Nanobody design against a Citrus BMT5-like methyltransferase domain

Target sequence: METETEKWSNHYSSKQRILLVGEGDFSFSLCLAREFGFAHNMVATCLDTQETIANKYSNAVDNVRELEERGCLVFYGVDAMQMSQHFFLRTHKFDRVIYNFPHVGFIFRENSYCQIQLNKELVKGFLRNAKLLLKEENGEIHVTHKEGDPYNKWELVKKAEKIGLTLQEVVPFCKQDYPGYDNKRAQGYLSDAPFHIGDSSTYKFRLFPQNGK

Starting nanobody (VHH) sequence: DVQLVESGGGLVQPGGSLRLSCAASGRTISTDSVGWFRQAPGKAREFVVAILGNGRTIDAVSLEGRFTISRDNAKNTVYLQINSLRPEDTAVYYCASVPGSSSSGGLFNSGLAYWGQGTLVTVSS

In silico complex, binder last:
């Protein structure tokens, strides 16, 4: 017998309406869903088609099955840069919009001008779309992003501020806070070296900033 | 051939109610995920409400619970009950059906769904 009791996983509550953007193998969404027990307020999305996901990630089919069993909606083929036009998403406003490690894929070298511009366009398009899907009063957009060169050149905070979002908080990202999340498994053929916990932070943006404590 | 036929549309006053039907032929839709969508003139099609194969219902939060979906398996038919109608509800309403009981993604992937022709609902001001 499931209960109405609110459950928390780090920054996220089972009572929040949560949109997860750009999922790979859906292990982050599944981590939240497992900690909540049920996931009826969650919508998890990825860019790839269902067929592509099944071929690309060995564990994605099982992860999605469990997500849906827990009540999470899973949508494929959702482009973060156009998602505000998605016929389901546009009928909703979210308490949290989450995009971990946005990246266009390795088309050019990571520090090249062309690669950085592609990633800047992704982040810009995502923020514009996420803003439109955000609850005005208490909604937050969370972007987990690597620190340092060349990631500082993406100008994430500047881009958010240009469209009227305010940086509310930056917290260090700790992968161990999310049991089962495995961004390396999501990229079996394109795996990067593990990154340091101190190399990444979650940037929290709001439409209407809240005063400090 | 699989056909979905919507009916029950028409002219209704604001504040009124209307019940739309989506009757299926050519396949049994009792375990399909079935959704209602709408398209107002000059606007993109949008999601209204769905019933998944496992019986779970999903509705568009922006519609404030005014839209209710139900299923009558004996008639191979899905219904949309629309209450407290407003002028902005004026649209062509479509039903769509996707085989398979568990995948919400299939319902929103138009390449895998059977669609009806639509029925017009007009809410006069």
């Amino acid at each position: 017998m499931e209960t109405e009791t609110e459950k928390w996983s780090n920054h996220y509550s089972s009572k929040q309406r949560i949109l997860l953007v750009g999922e790979g193998d859906f292990s982050f969404s599944l981590c939240l869903a497992r900690e909540f027990g049920f996931a009826h307020n969650m919508v998890a999305t990825c860019l790839d088609t269902q067929e592509t996901i099944a071929n690309k990630y060995s564990n994605a089919v099982d992860n999605v099955r469990e997500l849906e069993e827990r009540g999470c909606l899973v949508f494929y083929g959702v482009d973060a840069m156009q998602m505000s036009q998605h016929f389901f998403l546009r009928t909703h406003k979210f308490d949290r919009v989450i995009y971990n490690f946005p990246h266009v894929g390795f088309i050019f070298r990571e520090n090249s001008y062309c690669q950085i511009q592609l990633n800047k366009e992704l982040v810009k398009g995502f923020l514009r779309n996420a803003k439109l899907l955000l609850k005005e009063e208490n909604g937050e957009i969370h972007v987990t992003h690597k620190e340092g060169d060349p990631y500082n050149k993406w100008e994430l905070v500047k881009k958010a501020e240009k469209i009227g979002l305010t940086l509310q908080e930056v917290v260090p990202f700790c992968k161990q806070d999310y049991p089962g999340y495995d961004n390396k498994r999501a990229q079996g053929y394109l795996s990067d070296a593990p990154f340091h916990i101190g190399d990444s932070s979650t940037y929290k943006f709001r439409l209407f900033p809240q005063n400090g404590k | 051939d699989v056909q979905l036929v919507e009916s029950g549309g028409g002219l209704v006053q604001p504040g009124g109610s209307l019940r739309l039907s989506c009757a299926a032929s050519g396949r049994t839709i009792s375990t399909d995920s079935v959704g209602w969508f709408r398209q107002a003139p000059g606007k993109a099609r949008e999601f209204v409400v769905a019933i998944l194969g496992n019986g779970r219902t999903i509705d568009a939060v922006s519609l404030e619970g005014r839209f209710t979906i139900s299923r009558d398996n004996a008639k191979n038919t899905v219904y949309l009950q629309i209450n407290s109608l407003r002028p902005e509800d004026t649209a062509v309403y479509y039903c769509a059906s996707v085989p398979g009981s568990s995948s919400s993604g299939g319902l929103f992937n138009s390449g895998l769904a059977y669609w009806g022709q639509g029925t017009l609902v007009t809410v006069s001001s």

The target is a 25S rRNA (uridine-N(3))-methyltransferase BMT5-like domain-containing protein from Citrus. Its site has a hydrophobic centre formed by Leu73 and Phe75 on a strand, Phe87 in a loop and Phe88 in a helix, bordered by Glu68, Gly71, Thr91 and His92. The binder meets it with CDR2, CDR3 and framework residues, including Phe37 and Phe47.

Every structure here is a computed model, and every outcome is a prediction rather than a measurement. Numbering is sequential along each chain. All mutations are in the binder, and the parent sequence means the best design so far.

1. Ser104Pro + Ser110Pro changes two CDR3 serines. Ser104 hydrogen-bonds with target Glu68 and the Val74 backbone, while Ser110 has no lasting contact. This mutant is predicted to be a stronger binder than the starting design and becomes the parent sequence. Pro104 only grazes target Glu68 and Leu73, but Pro110 rests against Phe87. Binder Val61 gains a backbone hydrogen bond with target Thr91, and binder Phe108 reaches target His86. Binder Phe37 loses its packing with target Phe87, Phe47 its hydrogen bond there, and Arg56 its packing with target Gly71. The prolines may stiffen the loop, though their contributions cannot be separated.

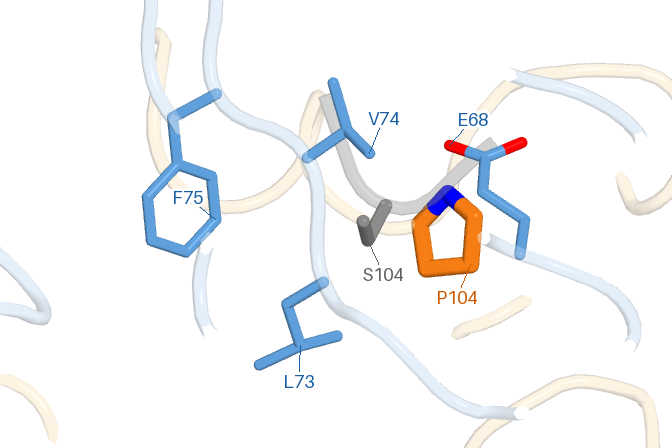
Ser104Pro near target Glu68, Leu73, Val74 and Phe75, with the old side chain gray, the new one orange and target residues blue. In every panel, a dashed line is a polar contact in that particular model; a bond that most other predictions lack is treated as absent in the text.

2. Phe108Ile replaces a CDR3 ring that sits against target Phe75, His86 and Phe88. With it in place, the binder is predicted to underperform the parent sequence. No reliable pose emerges. Isoleucine is hydrophobic, but probably too short to span these rings.

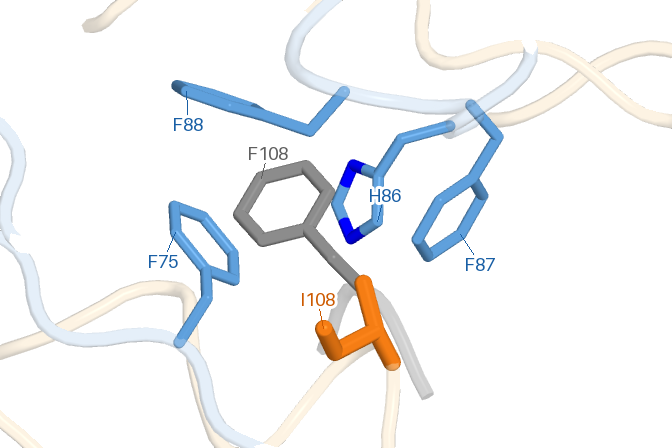
Phe108Ile with target Phe75, His86, Phe87 and Phe88.

3. Phe108Leu offers the same target rings a side chain that branches farther from the backbone. In the model, this mutant looks like a far worse binder than the parent sequence. Its placement is uncertain, but the result suggests that hydrophobicity alone cannot replace a flat aromatic face.

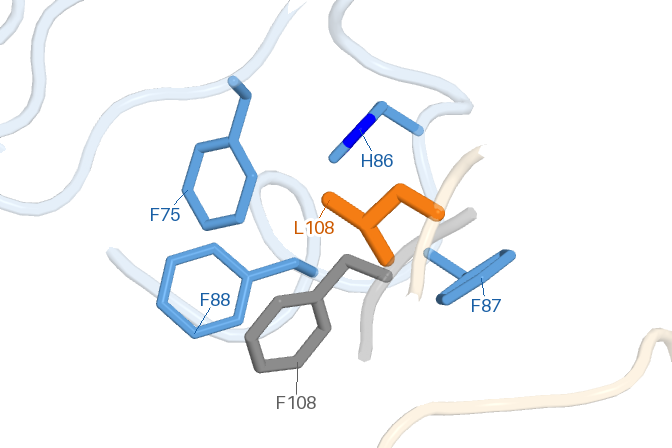
Phe108Leu with target Phe75, His86, Phe87 and Phe88.

4. Arg56Thr shortens a CDR2 residue that lies against target His40 and hydrogen-bonds to the backbones of His40 and Gly71. The mutation is expected to leave the binder much less able to bind. The complex is poorly defined, and threonine probably cannot reach those backbone groups.

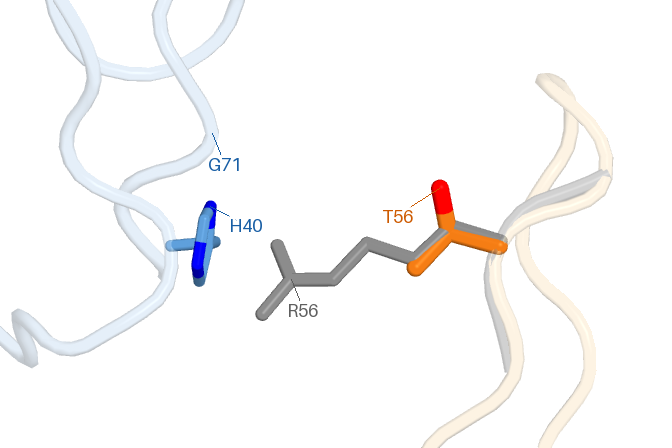
Arg56Thr, overlaid on the parent pose, with target His40 and Gly71.

5. Ser103Gly + Phe108Arg removes a hydroxyl that hydrogen-bonds to target Glu68 and the ring that meets target Phe75, His86 and Phe88. As a variant of the parent sequence, it is a much weaker binder by prediction. No dependable pose is found. A charge among hydrophobic residues, the lost hydroxyl or a looser loop could each contribute.

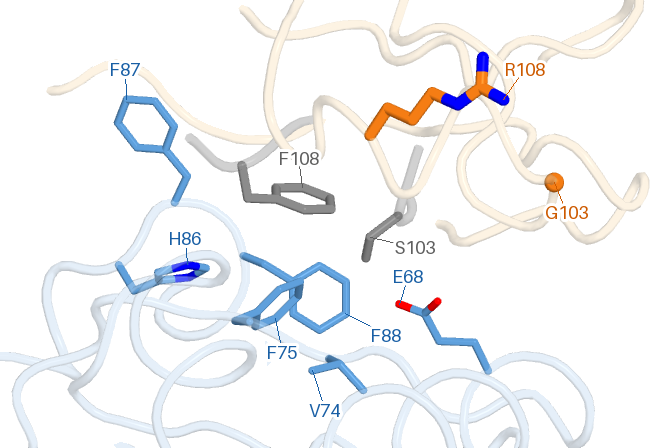
Ser103Gly + Phe108Arg, overlaid on the parent pose, near target Glu68, Phe75, His86 and Phe88.

6. Gly105Trp puts the largest side chain where CDR3 brushes target Val74 and Phe75. With it in place, the modelled binder falls far short of the parent sequence. It has no clear placement, perhaps because the loop runs too close to the strand to admit an indole.

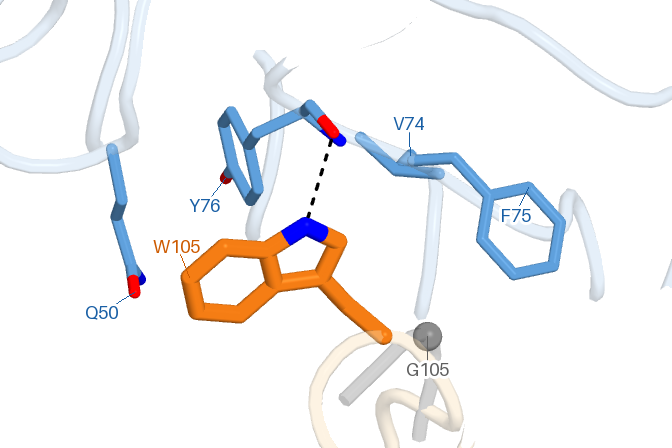
Gly105Trp with target Gln50, Val74, Phe75 and Tyr76.

7. Leu52Pro + Phe108Trp alters a CDR2 residue that grazes target Leu73 and enlarges the ring facing the target's aromatic cluster. The computed mutant looks like a far worse binder than the parent sequence. Its contacts are unresolved. Proline may distort CDR2, tryptophan may be too large, or both.

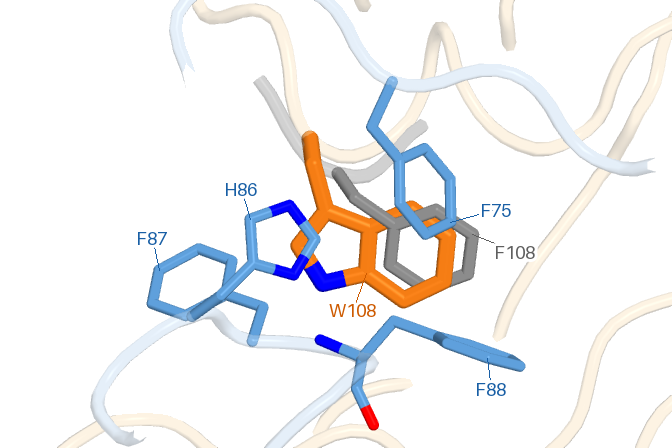
Phe108Trp, overlaid on the parent pose, with target Phe75, His86, Phe87 and Phe88.

8. Leu52Tyr + Phe108Leu changes the same positions, beside target Leu73 and the aromatic cluster. The pair is predicted to leave the binder far less able to bind. No convincing complex results. Phe108Leu alone is similarly costly, so this says little about tyrosine.

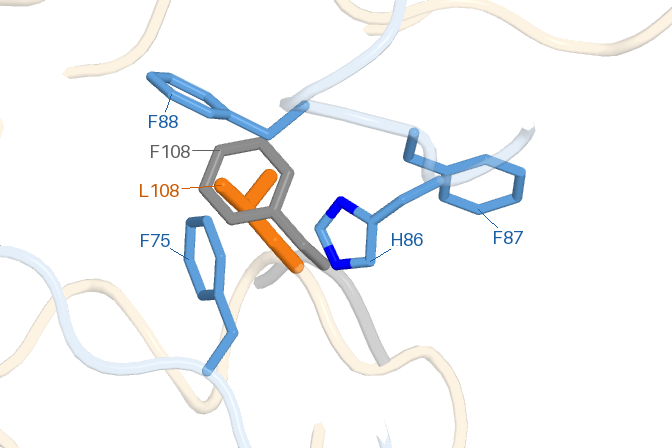
Phe108Leu, overlaid on the parent pose, with target Phe75, His86, Phe87 and Phe88.

9. Arg56Tyr + Pro110Gly replaces the arginine bonded to target His40 and Gly71 and the proline against target Phe87. This mutant is computed to be a much weaker binder than the parent sequence, and its pose is uncertain. Tyrosine probably cannot reproduce arginine's hydrogen bonds, while glycine offers less surface and rigidity than proline.

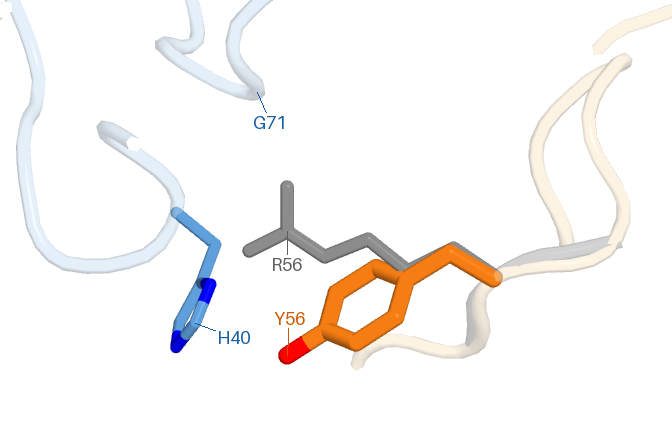
Arg56Tyr, overlaid on the parent pose, with target His40 and Gly71.

10. Pro104Ser + Gly111Asp restores serine where proline skims target Glu68 and Leu73, and adds a charge at a CDR3 position without steady contact. With both in place, the binder is predicted to match the parent sequence, which is retained. Ser104 touches the same residues lightly without regaining its hydrogen bonds, Asp111 finds no partner, and binder Phe37 returns to target Phe87. Proline at 104 therefore seems dispensable.

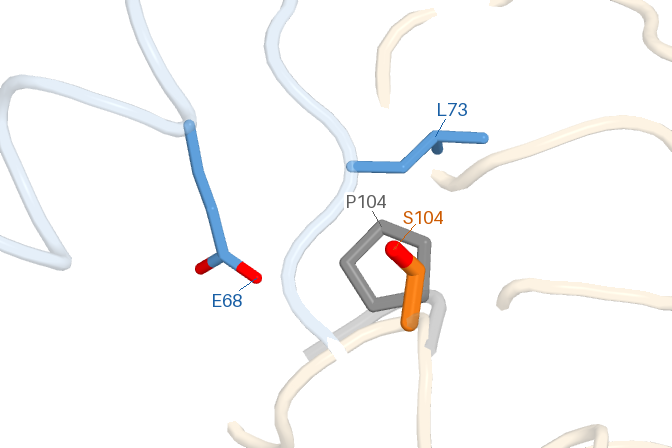
Pro104Ser with target Glu68 and Leu73.

11. Gly105Tyr adds a ring at the glycine that lightly touches target Val74 and Phe75. In the prediction, this mutant looks far worse than the parent sequence. As with tryptophan, no trustworthy pose appears. The position may lack room, or need backbone angles that favor glycine.

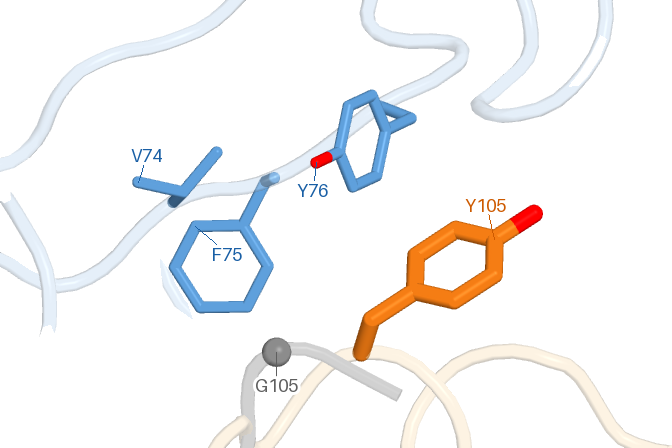
Gly105Tyr with target Val74, Phe75 and Tyr76.

12. Asp59Arg + Pro104Leu reverses the charge of a CDR2 residue whose backbone hydrogen-bonds to target His92, and replaces the proline near target Glu68 and Leu73. The pair is expected to leave the binder much less able to bind. Without a reliable pose, the contacts cannot tell us which mutation is responsible.

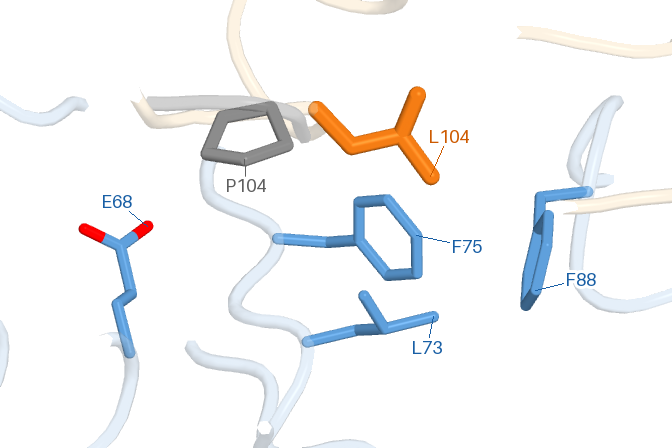
Pro104Leu with target Glu68, Leu73, Phe75 and Phe88.

13. Gly106Ser adds a small side chain at a CDR3 position with no steady target contact. This mutant is predicted to be a stronger binder and becomes the parent sequence. Ser106 also stays clear of the target, but binder Phe37 and Trp115 now lie against target Phe87. The effect is presumably indirect, perhaps through a less flexible loop.

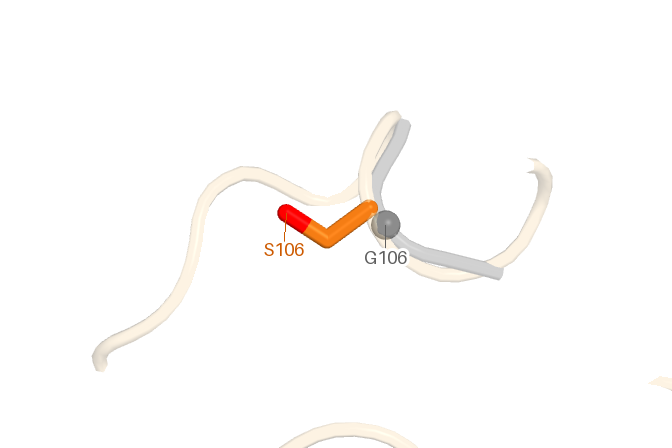
Gly106Ser, with no target residue close enough to draw.

14. Ile58Leu + Gly111Asp reshapes a CDR2 side chain lying against target Leu73 and Phe88, and adds a charge at the noncontacting position 111. With both in place, the binder is predicted to outbind the parent sequence, and both are carried forward. Leu58 keeps the same partners, Asp111 has none, and binder Phe108 gains target Phe87. A better fit by leucine is plausible, since mutant 10 also carries Asp111 without a gain, but neither mutation is tested alone.

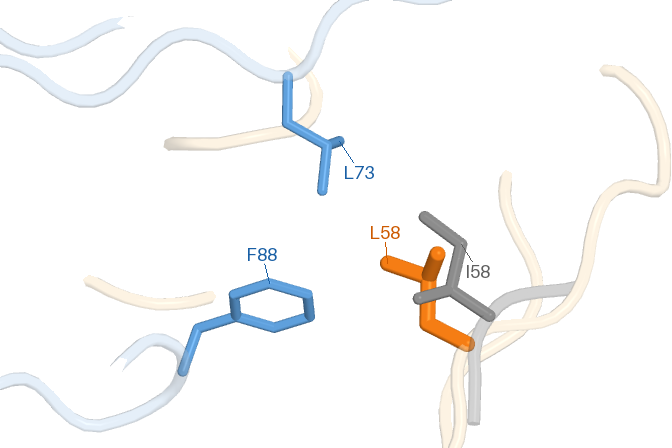
Ile58Leu with target Leu73 and Phe88.

15. Asp59Asn neutralizes the residue whose backbone bonds to target His92. The modelled mutant looks neither better nor worse than the parent sequence, which stays. The hydrogen bond persists, probably because it does not depend on the side chain's charge.

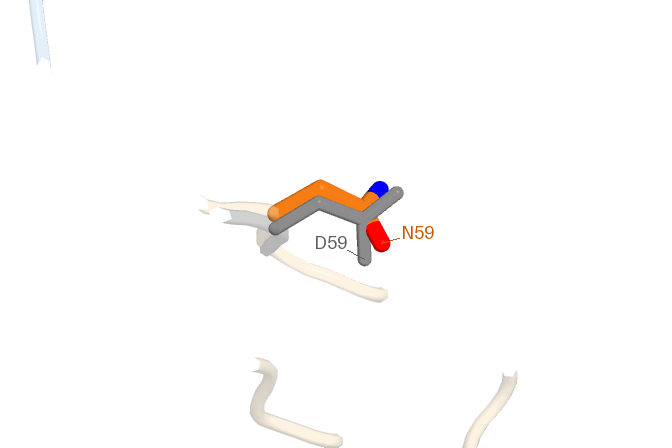
Asp59Asn, with no target residue close enough to draw.

16. Leu58Pro replaces the leucine nestled against target Leu73 and Phe88. The mutation is predicted to leave the binder far less able to bind. Pro58 loses target Leu73 and only brushes Phe88, while binder Phe108 loses target Phe87. Proline probably fills too little space and may also strain the backbone.

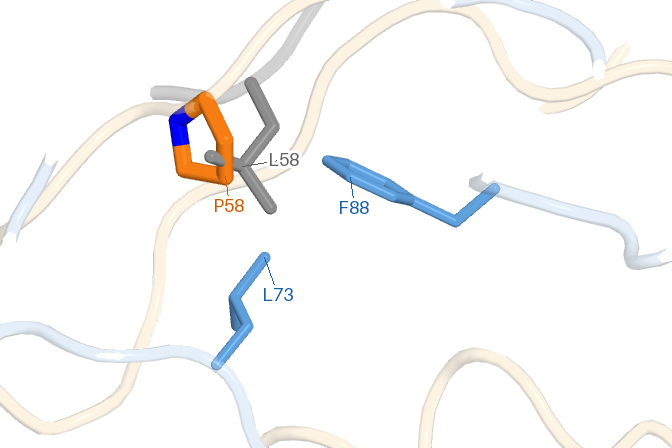
Leu58Pro with target Leu73 and Phe88.

17. Pro104Asn + Phe108Val changes the proline grazing target Glu68 and the ring that now meets target Phe75, His86, Phe87 and Phe88. As a variant of the parent sequence, it is computed to be a much weaker binder. It cannot be placed reliably. Valine is likely too small for the cluster, although asparagine may contribute.

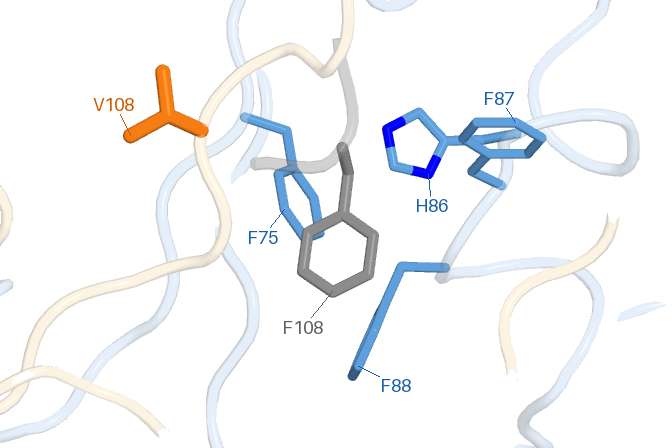
Phe108Val, overlaid on the parent pose, with target Phe75, His86, Phe87 and Phe88.

18. Gly105Trp + Phe108Val adds bulk beside target Val74 and Phe75 while removing it from the aromatic cluster. With both in place, the binder is expected to fall far below the parent sequence. No clear pose emerges, and shrinking position 108 apparently does not compensate for tryptophan at 105.

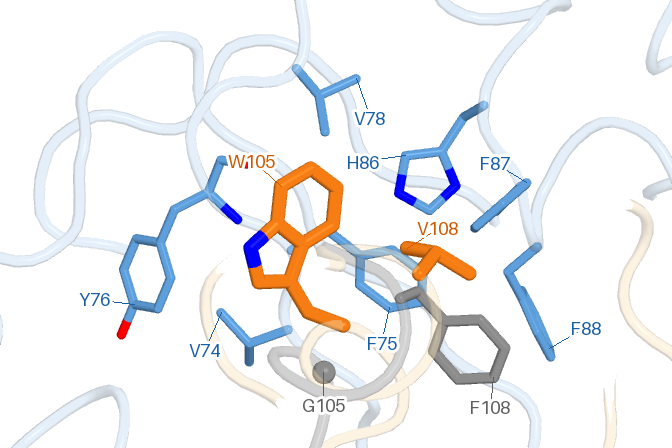
Gly105Trp + Phe108Val, overlaid on the parent pose, near target Val74, Phe75, Tyr76, His86, Phe87 and Phe88.

The best design overall is mutant 14, which carries Ile58Leu + Ser104Pro + Gly106Ser + Ser110Pro + Gly111Asp. It is predicted to bind far better than the starting design, with moderate confidence in its modelled interface.

Final sequence: DVQLVESGGGLVQPGGSLRLSCAASGRTISTDSVGWFRQAPGKAREFVVAILGNGRTLDAVSLEGRFTISRDNAKNTVYLQINSLRPEDTAVYYCASVPGSSSPGSLFNPDLAYWGQGTLVTVSS

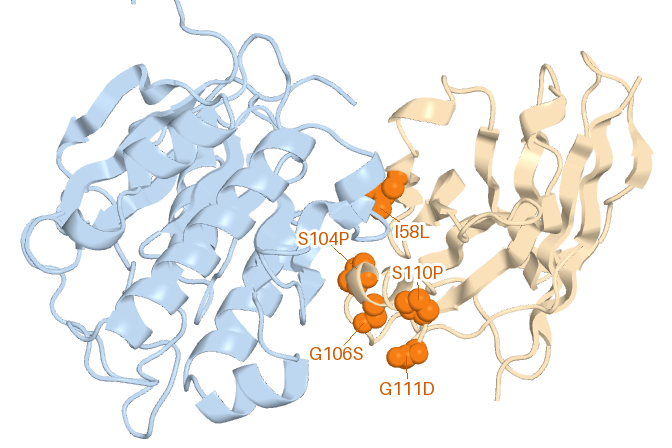
The final complex, with the target pale blue, the binder pale orange and side chains that differ from the start as orange spheres.

Against this target, the predictions favor well-fitted hydrophobic side chains at the centre. Binder Phe108 meets the target's aromatic cluster, binder Leu58 covers target Leu73 and Phe88, and binder Phe47 also meets Phe88. Binder Phe37, Arg45 and Pro110 gather around target Phe87.

At the rim, the favored design keeps a long hydrogen-bond donor, binder Arg56, for the target backbone at His40 and Gly71. Binder Ser103 bonds to target Glu68, and the binder backbone at 59 and 61 bonds to target His92 and Thr91, respectively. Position 59 accepts aspartate or asparagine.

Within CDR3, the predictions favor glycine at 105 and serine at 106, although neither has much direct contact. They disfavor large rings at 105, aliphatic replacements for Phe108, proline at 58 and shortening Arg56 to threonine.